# Interface mutations in a nanobody designed against a WGR domain-containing protein

The target was a WGR domain-containing protein from Gammaproteobacteria.

Target sequence: MLSTWTKIEPTRNCYRFYAISLADDLFNAYVVSCAWGRIGAKKFRRKVVVFNSLEEAMTKIKYEESLRLKHQYQPA

Starting nanobody, numbered sequentially rather than by an antibody scheme: QVQLVESGGGLVQPGGSLRLSCAASGSIDDIVFMGWYRQAPGEQRESVASMVWNGITRYADSVKGRFTISRDNAKNTVALQMNSLKPEDTAVYYCHALYQLLFDDVKYWGQGTQVTVSS

Predicted structure:
């Protein structure tokens, strides 16, 4: 699962992305990976959180998506 | 395209040690987790060890205390140090990785390396 968001405001030189991934690891843990940075750059930031339940992982994902909407990101 | 290449397998006596290595051809910065699974003839695949990008490790109960997963970012590799090997550790060992790209997440598997523990 991958949820990708962008914020593009050329007059302000704003070209940002935010990507959220959910995957099962080899041991049935739920790994949420958030990556963000400038579109087209070689480097970006990443934060990874591991949950023991799908419900907790989905709660984290929906929270992060709500922040993107609040900050005027668009789904990509 | 990312390739995962395992090395370090071989024949060893019980109680011996081996170090497996998995070299990844893609950027290590895109890896969410890497790990190892194994399969013996006629048996189902078994998860052995994994490491998440933030450093959290997990191990199968059958290998805890004997196996250690580690990462070398400079060499773009993940290693599995296997100590106190037993005949039941005999299997083909496969490296596995999940990559998160901007618009895709992709799982990769290695071709496997044979580990044989016998007198």

All structures and binding effects described here were computed, not measured.

## 1. Leu98Tyr and Asp105Thr

The CDR3 candidate Leu98Tyr/Asp105Thr, set against the starting nanobody, was predicted to be a much stronger binder. Leu98 had only grazed target Ala23, whereas the larger tyrosine lay against it and hydrogen-bonded to target Ser21. Thr105 gave up the aspartate's bond to that serine and met target Leu2. Elsewhere, binder Gln100 gained a bond to the backbone of target Ala19, while binder Arg58 lost its salt bridge to target Asp25.

Fuller coverage of the target's strands may explain the gain, although neither mutation was tested alone. This candidate became the reference, the design on which further mutations were made.

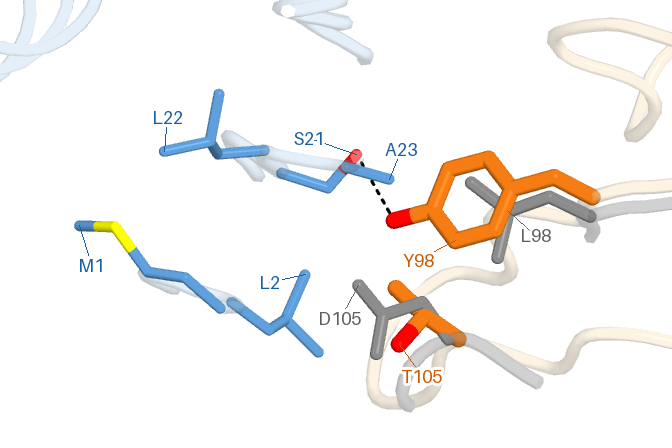
Leu98Tyr and Asp105Thr near target Leu2, Ser21 and Ala23, with old side chains gray, new ones orange and target residues blue. In every panel, a dashed line is a polar contact in that particular model; the text follows the consensus of the predictions, so the two can differ.

## 2. Asp30Trp and Val32Gln

The predicted consequence of Asp30Trp and Val32Gln in CDR1 was weakened binding. Unlike the peripheral aspartate, Trp30 rested against target Phe17 and Phe44. Gln32 kept the valine's contact with target Ser33 but not Val48, and binder Val52 separated from target Val31 and Val50. These nonpolar losses may have outweighed the new aromatic contacts. The reference was retained.

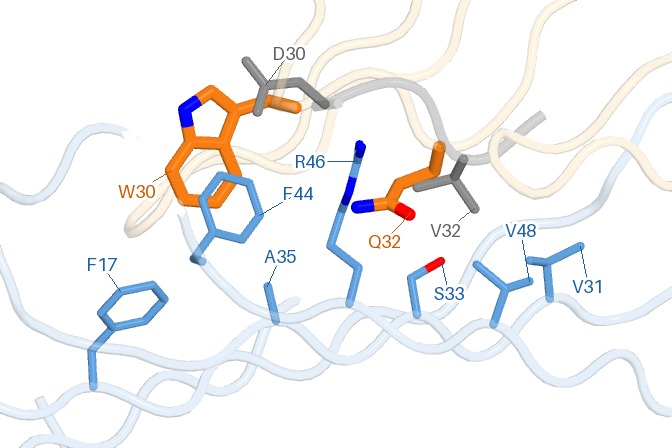
Asp30Trp and Val32Gln with target Phe17, Ser33, Phe44 and Val48.

## 3. Asn54Phe and His96Phe

With Asn54Phe in CDR2 and His96Phe in CDR3, binding was expected to be compromised. Asn54 had touched target Val48 and hydrogen-bonded to its backbone. Phenylalanine, whose side chain cannot form that bond, found no stable partner. Phe96 met target Leu26 as histidine had, making position 54 the likelier cause. Neither mutation was kept.

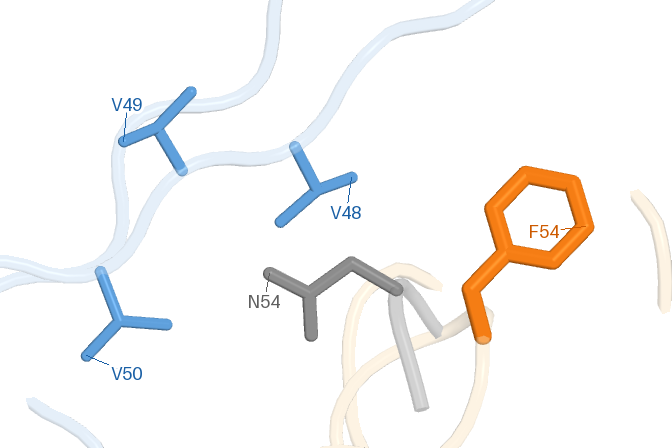
Asn54Phe beside target Val48, Val49 and Val50.

## 4. Asn54Asp, Arg58Lys and Phe103Tyr

Put simply, Asn54Asp and Arg58Lys in CDR2, with Phe103Tyr in CDR3, made the modelled nanobody stick much less tightly. No reliable binding orientation emerged, so the new contacts were unknown. In the reference, which was retained, Asn54 bonded to the backbone of target Val48, Arg58 engaged target Phe27 and Asn52, and Phe103 covered target Thr4. Altered hydrogen bonding in CDR2 was one possible cause.

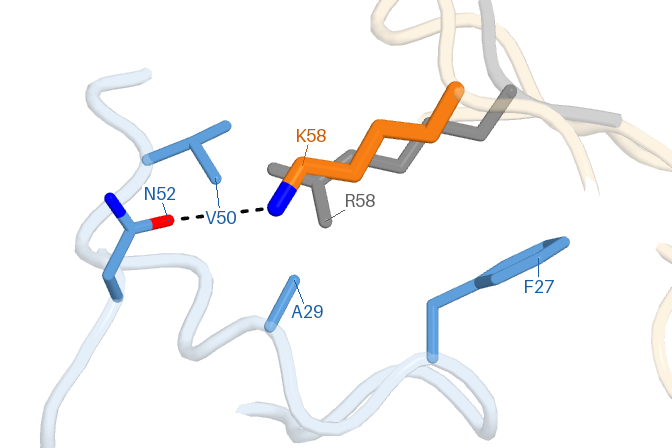
Arg58Lys with target Phe27, Ala29, Val50 and Asn52.

## 5. Asp30Glu, Gly35Val and Tyr98Asp

The candidate combining Asp30Glu and Gly35Val in CDR1 with Tyr98Asp in CDR3 was a far weaker predicted binder than the reference and was discarded. It could not be placed on the target with confidence. Asp30 and Gly35 had made only marginal contact, so removing the tyrosine from target Ser21 and Ala23 was a plausible cause, though valine might also have crowded the glycine's site.

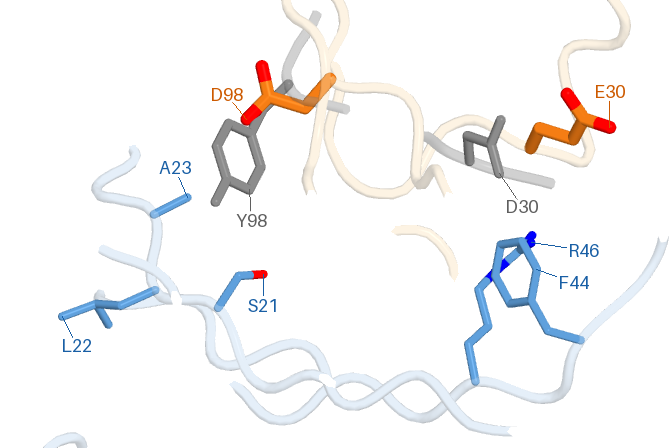
Tyr98Asp and Asp30Glu with target Ser21, Ala23, Phe44 and Arg46.

## 6. Phe33Leu, Leu102Tyr and Thr105Val

The computed consequence of Phe33Leu in CDR1, with Leu102Tyr and Thr105Val in CDR3, was greatly weakened binding. Phe33 had spanned target Ala23, Asp24, Asp25 and Val31, but leucine reached only Asp25, and binder framework residue Ser47 lost its hold on target Leu26. Tyr102 kept target Phe17 and added Ile39 and a bond to the Gly40 backbone, while Val105 still met target Leu2. The losses around position 33 appeared to dominate, and the reference stood.

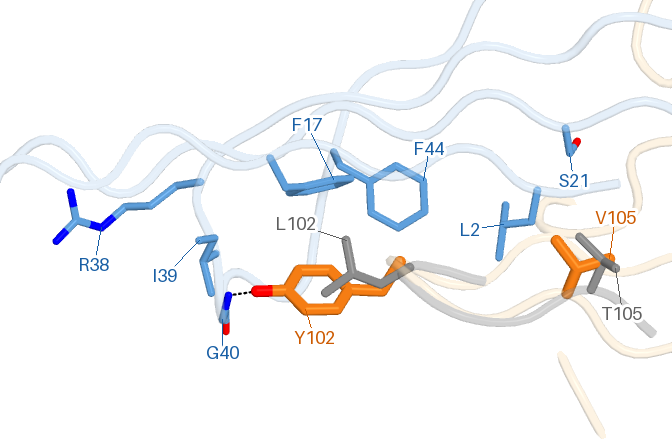
Leu102Tyr and Thr105Val with target Leu2, Phe17, Ile39 and Gly40.

## 7. Ile31Asp and Asp104Asn

With Ile31Asp in CDR1 and Asp104Asn in CDR3, binding was expected to be severely compromised. The original residues had only brushed target Arg46 and Leu2, respectively, and the candidate's placement was uncertain, so the contacts did not explain the result. Both mutations were dropped.

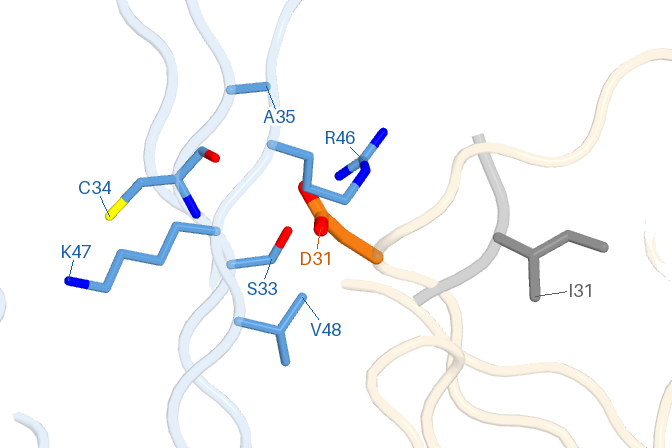
Ile31Asp, overlaid on the reference pose, near target Ser33, Arg46 and Val48.

## 8. Ile31Phe and Phe33Leu

In short, the CDR1 mutations Ile31Phe and Phe33Leu were predicted to make the nanobody hold the target far less tightly. Phe31 made no lasting contact, and Leu33 again reached only target Asp25. Binder Asp29 and Tyr98 lost their hydrogen bonds to target Arg46 and Ser21, respectively, although binder Arg58 regained its salt bridge. The repeated pattern suggested that position 33 needed a broad ring. The reference was unchanged.

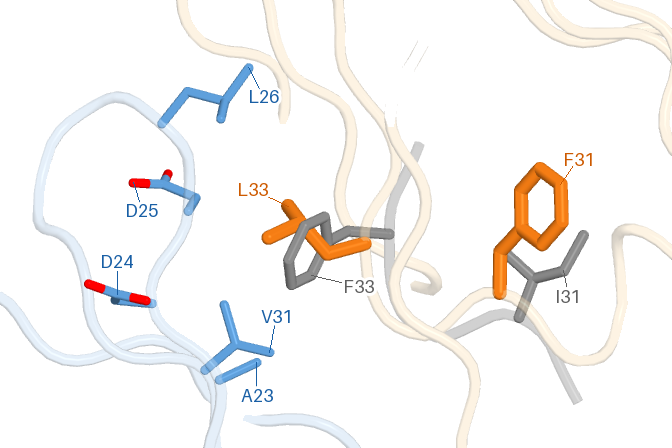
Ile31Phe and Phe33Leu with target Ala23, Asp24, Asp25 and Val31.

## 9. Leu102Arg, Phe103Tyr and Thr105Gln

Set against the reference, the CDR3 candidate Leu102Arg/Phe103Tyr/Thr105Gln was computed to be a much weaker binder and was not kept. Arg102 preserved the contact with target Phe17 and bonded to the Ala41 backbone, while Tyr103 stayed on target Thr4. Gln105 exchanged contact with target Leu2 for a bond to the Met1 backbone. With so little lost, the contacts offered no clear explanation.

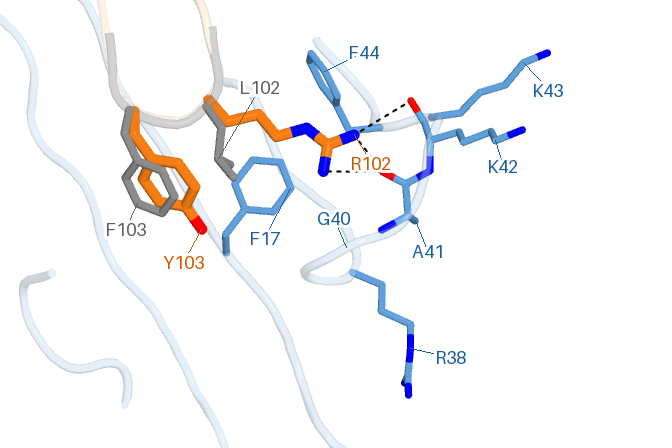
Leu102Arg and Phe103Tyr with target Phe17, Ala41 and Phe44.

## 10. Asp29Trp, Asp30Leu and Thr105Leu

The modelled consequence of Asp29Trp and Asp30Leu in CDR1, with Thr105Leu in CDR3, was sharply weakened binding. Each new side chain found partners on the target: Ala35 and Phe44 for Trp29, Phe44 and Arg46 for Leu30, and Met1, Leu2 and Ser21 for Leu105. However, the hydrogen bonds from binder position 29 to target Arg46 and from binder Asn54 to target Val48 disappeared. The added hydrophobic bulk may have shifted the nanobody off established contacts. The reference was retained.

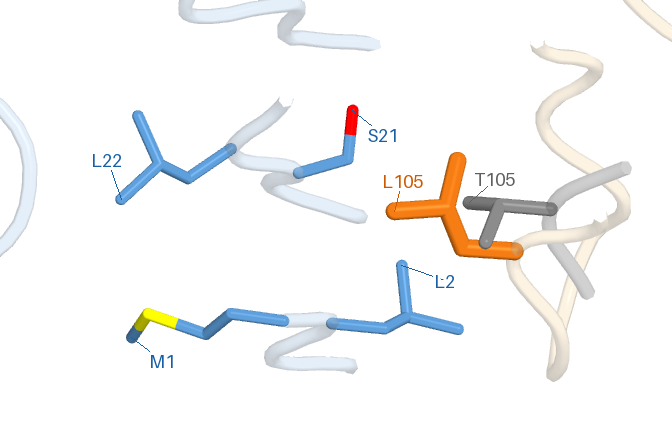
Thr105Leu beside target Met1, Leu2 and Ser21.

## 11. Phe33Tyr, Leu102Ile and Phe103Tyr

With Phe33Tyr in CDR1 and Leu102Ile and Phe103Tyr in CDR3, binding was expected to be improved. Tyr33 gave up target Ala23 and Val31 but stayed against Asp24 and Asp25, adding a hydrogen bond to the Asp24 backbone. Ile102 kept target Phe17 and bonded through its own backbone to target Thr4, which Tyr103 still covered. Binder Ser50 also gained a bond to target Asp25.

These conservative changes seemed to add polar bonds while preserving shape, although none could be credited individually. The candidate became the new reference.

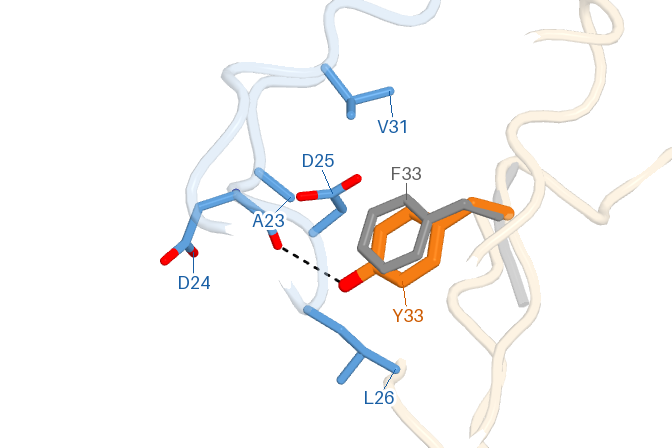
Phe33Tyr with target Ala23, Asp24, Asp25 and Val31.

## 12. Leu101Ser and Lys107Tyr

Put simply, Leu101Ser and Lys107Tyr in CDR3 made the nanobody stick far less tightly in the prediction. Both positions remained at the fringe of the interface, 101 near target Leu2 and Ala19 and 107 near target Asp24. Direct contacts therefore did not account for the loss, though an effect on loop shape was possible. Neither mutation was carried forward.

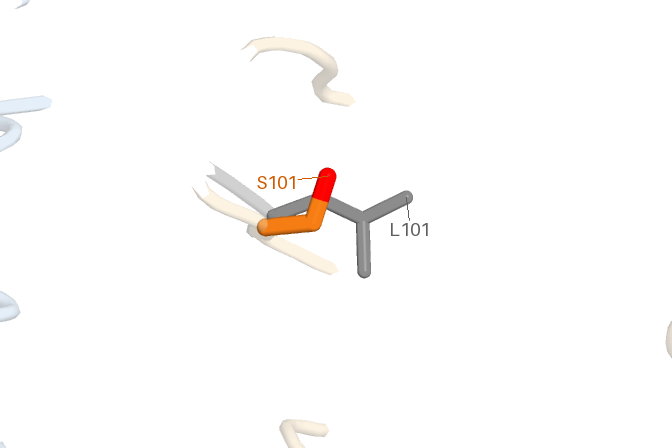
Leu101Ser, with no target residue close enough to be drawn.

## 13. Tyr33Lys and Arg58Trp

The candidate with Tyr33Lys in CDR1 and Arg58Trp in CDR2 was predicted to be a much weaker binder than the reference. Lys33 formed a salt bridge with target Asp25 but abandoned Asp24, and Trp58 kept target Phe27 while losing Ala29 and the bond to Asn52. Binder Ser47 and Ser50 lost their bonds to target Leu26 and Asp25. Charge pairing apparently could not replace this network, and the candidate was set aside.

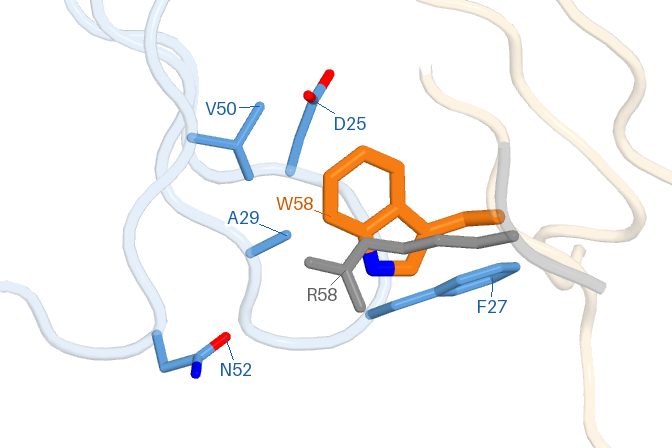
Arg58Trp with target Asp25, Phe27, Ala29 and Asn52.

## 14. Ile102Leu and Tyr103Leu

The predicted consequence of Ile102Leu and Tyr103Leu in CDR3 was greatly weakened binding. Leu102, a return to the starting residue, maintained the isoleucine's contacts with target Thr4 and Phe17. Leu103 scarcely reached target Thr4, against which both phenylalanine and tyrosine had rested. Loss of the aromatic ring was thus the likelier cause, and the reference stood.

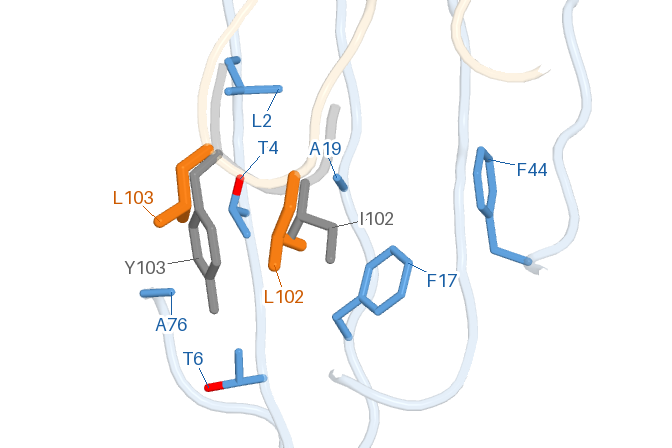
Ile102Leu and Tyr103Leu with target Leu2, Thr4 and Phe17.

## 15. Ile31Val, Tyr33Leu and Tyr98Lys

With Ile31Val and Tyr33Leu in CDR1 and Tyr98Lys in CDR3, binding was expected to be heavily compromised. No dependable model of the complex resulted. Ile31 had been peripheral, but the tyrosines had supplied ring contacts and hydrogen bonds along the target strand from Ser21 to Asp25, so their removal probably mattered more. The mutations were discarded.

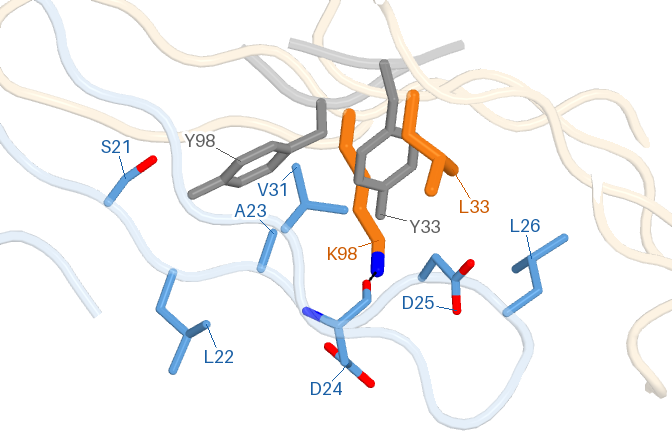
Tyr33Leu and Tyr98Lys with target Ser21, Ala23, Asp24 and Asp25.

## 16. Val32Ile, Ser50Gly and Ile102Ser

In short, Val32Ile in CDR1, Ser50Gly in CDR2 and Ile102Ser in CDR3 were predicted to make the nanobody hold on much less tightly. Ile32 kept target Ser33 but lost Val48, Gly50 lacked the serine's bond to target Asp25, and the small, polar Ser102 only skimmed target Phe17. Binder Tyr33 also left target Asp24. The effect probably reflected losses across several loops, and the reference was retained.

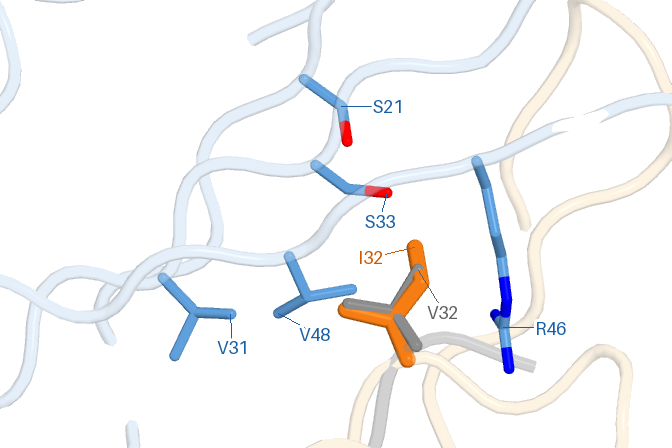
Val32Ile with target Val31, Ser33 and Val48.

## Final design and interface requirements

Candidate 11 was the best design overall and was predicted to bind far more strongly than the starting nanobody. It carried Phe33Tyr, Leu98Tyr, Leu102Ile, Phe103Tyr and Asp105Thr.

Final sequence: QVQLVESGGGLVQPGGSLRLSCAASGSIDDIVYMGWYRQAPGEQRESVASMVWNGITRYADSVKGRFTISRDNAKNTVALQMNSLKPEDTAVYYCHAYYQLIYDTVKYWGQGTQVTVSS

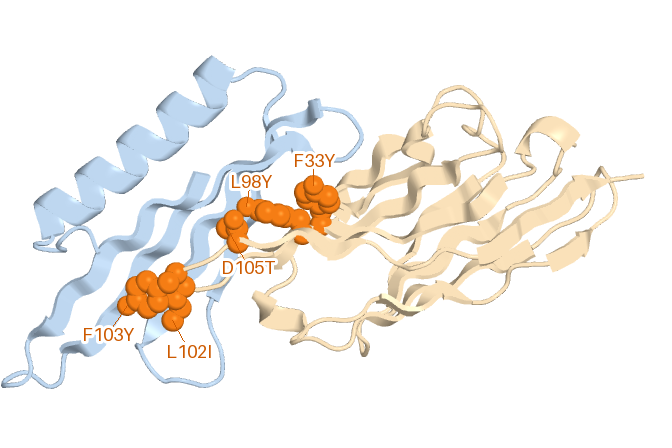
The final complex, with the target pale blue, the nanobody pale orange and side chains that differ from the start as orange spheres.

Because mutations were always combined, preferences at single positions remained inferences. The predictions favored aromatic side chains against the target's strands: Tyr98 at target Ser21 and Ala23, Tyr33 at target Asp24 and Asp25, and tyrosine or phenylalanine at 103 over target Thr4. They also favored a branched aliphatic residue at 102 against target Phe17, threonine at 105 beside target Leu2, and valines at 32 and 52 against target Val48.

The favored polar contacts joined binder Ser47, Ser50 and Arg58 to the target segment Asp25 to Phe27, and binder Asn54 to the backbone of target Val48. Binder Gln100, which was never varied, bonded to target Ala19, Ser33 and Arg46.

The predictions disfavored candidates that replaced the rings at 33, 98 or 103 with leucine or charged residues, added hydrophobic bulk at 29, 30 or 54, or altered seemingly peripheral residues such as Ile31 and Leu101. Overall, they favored adding hydrogen bonds and ring contacts within the existing footprint over reaching for new parts of the target.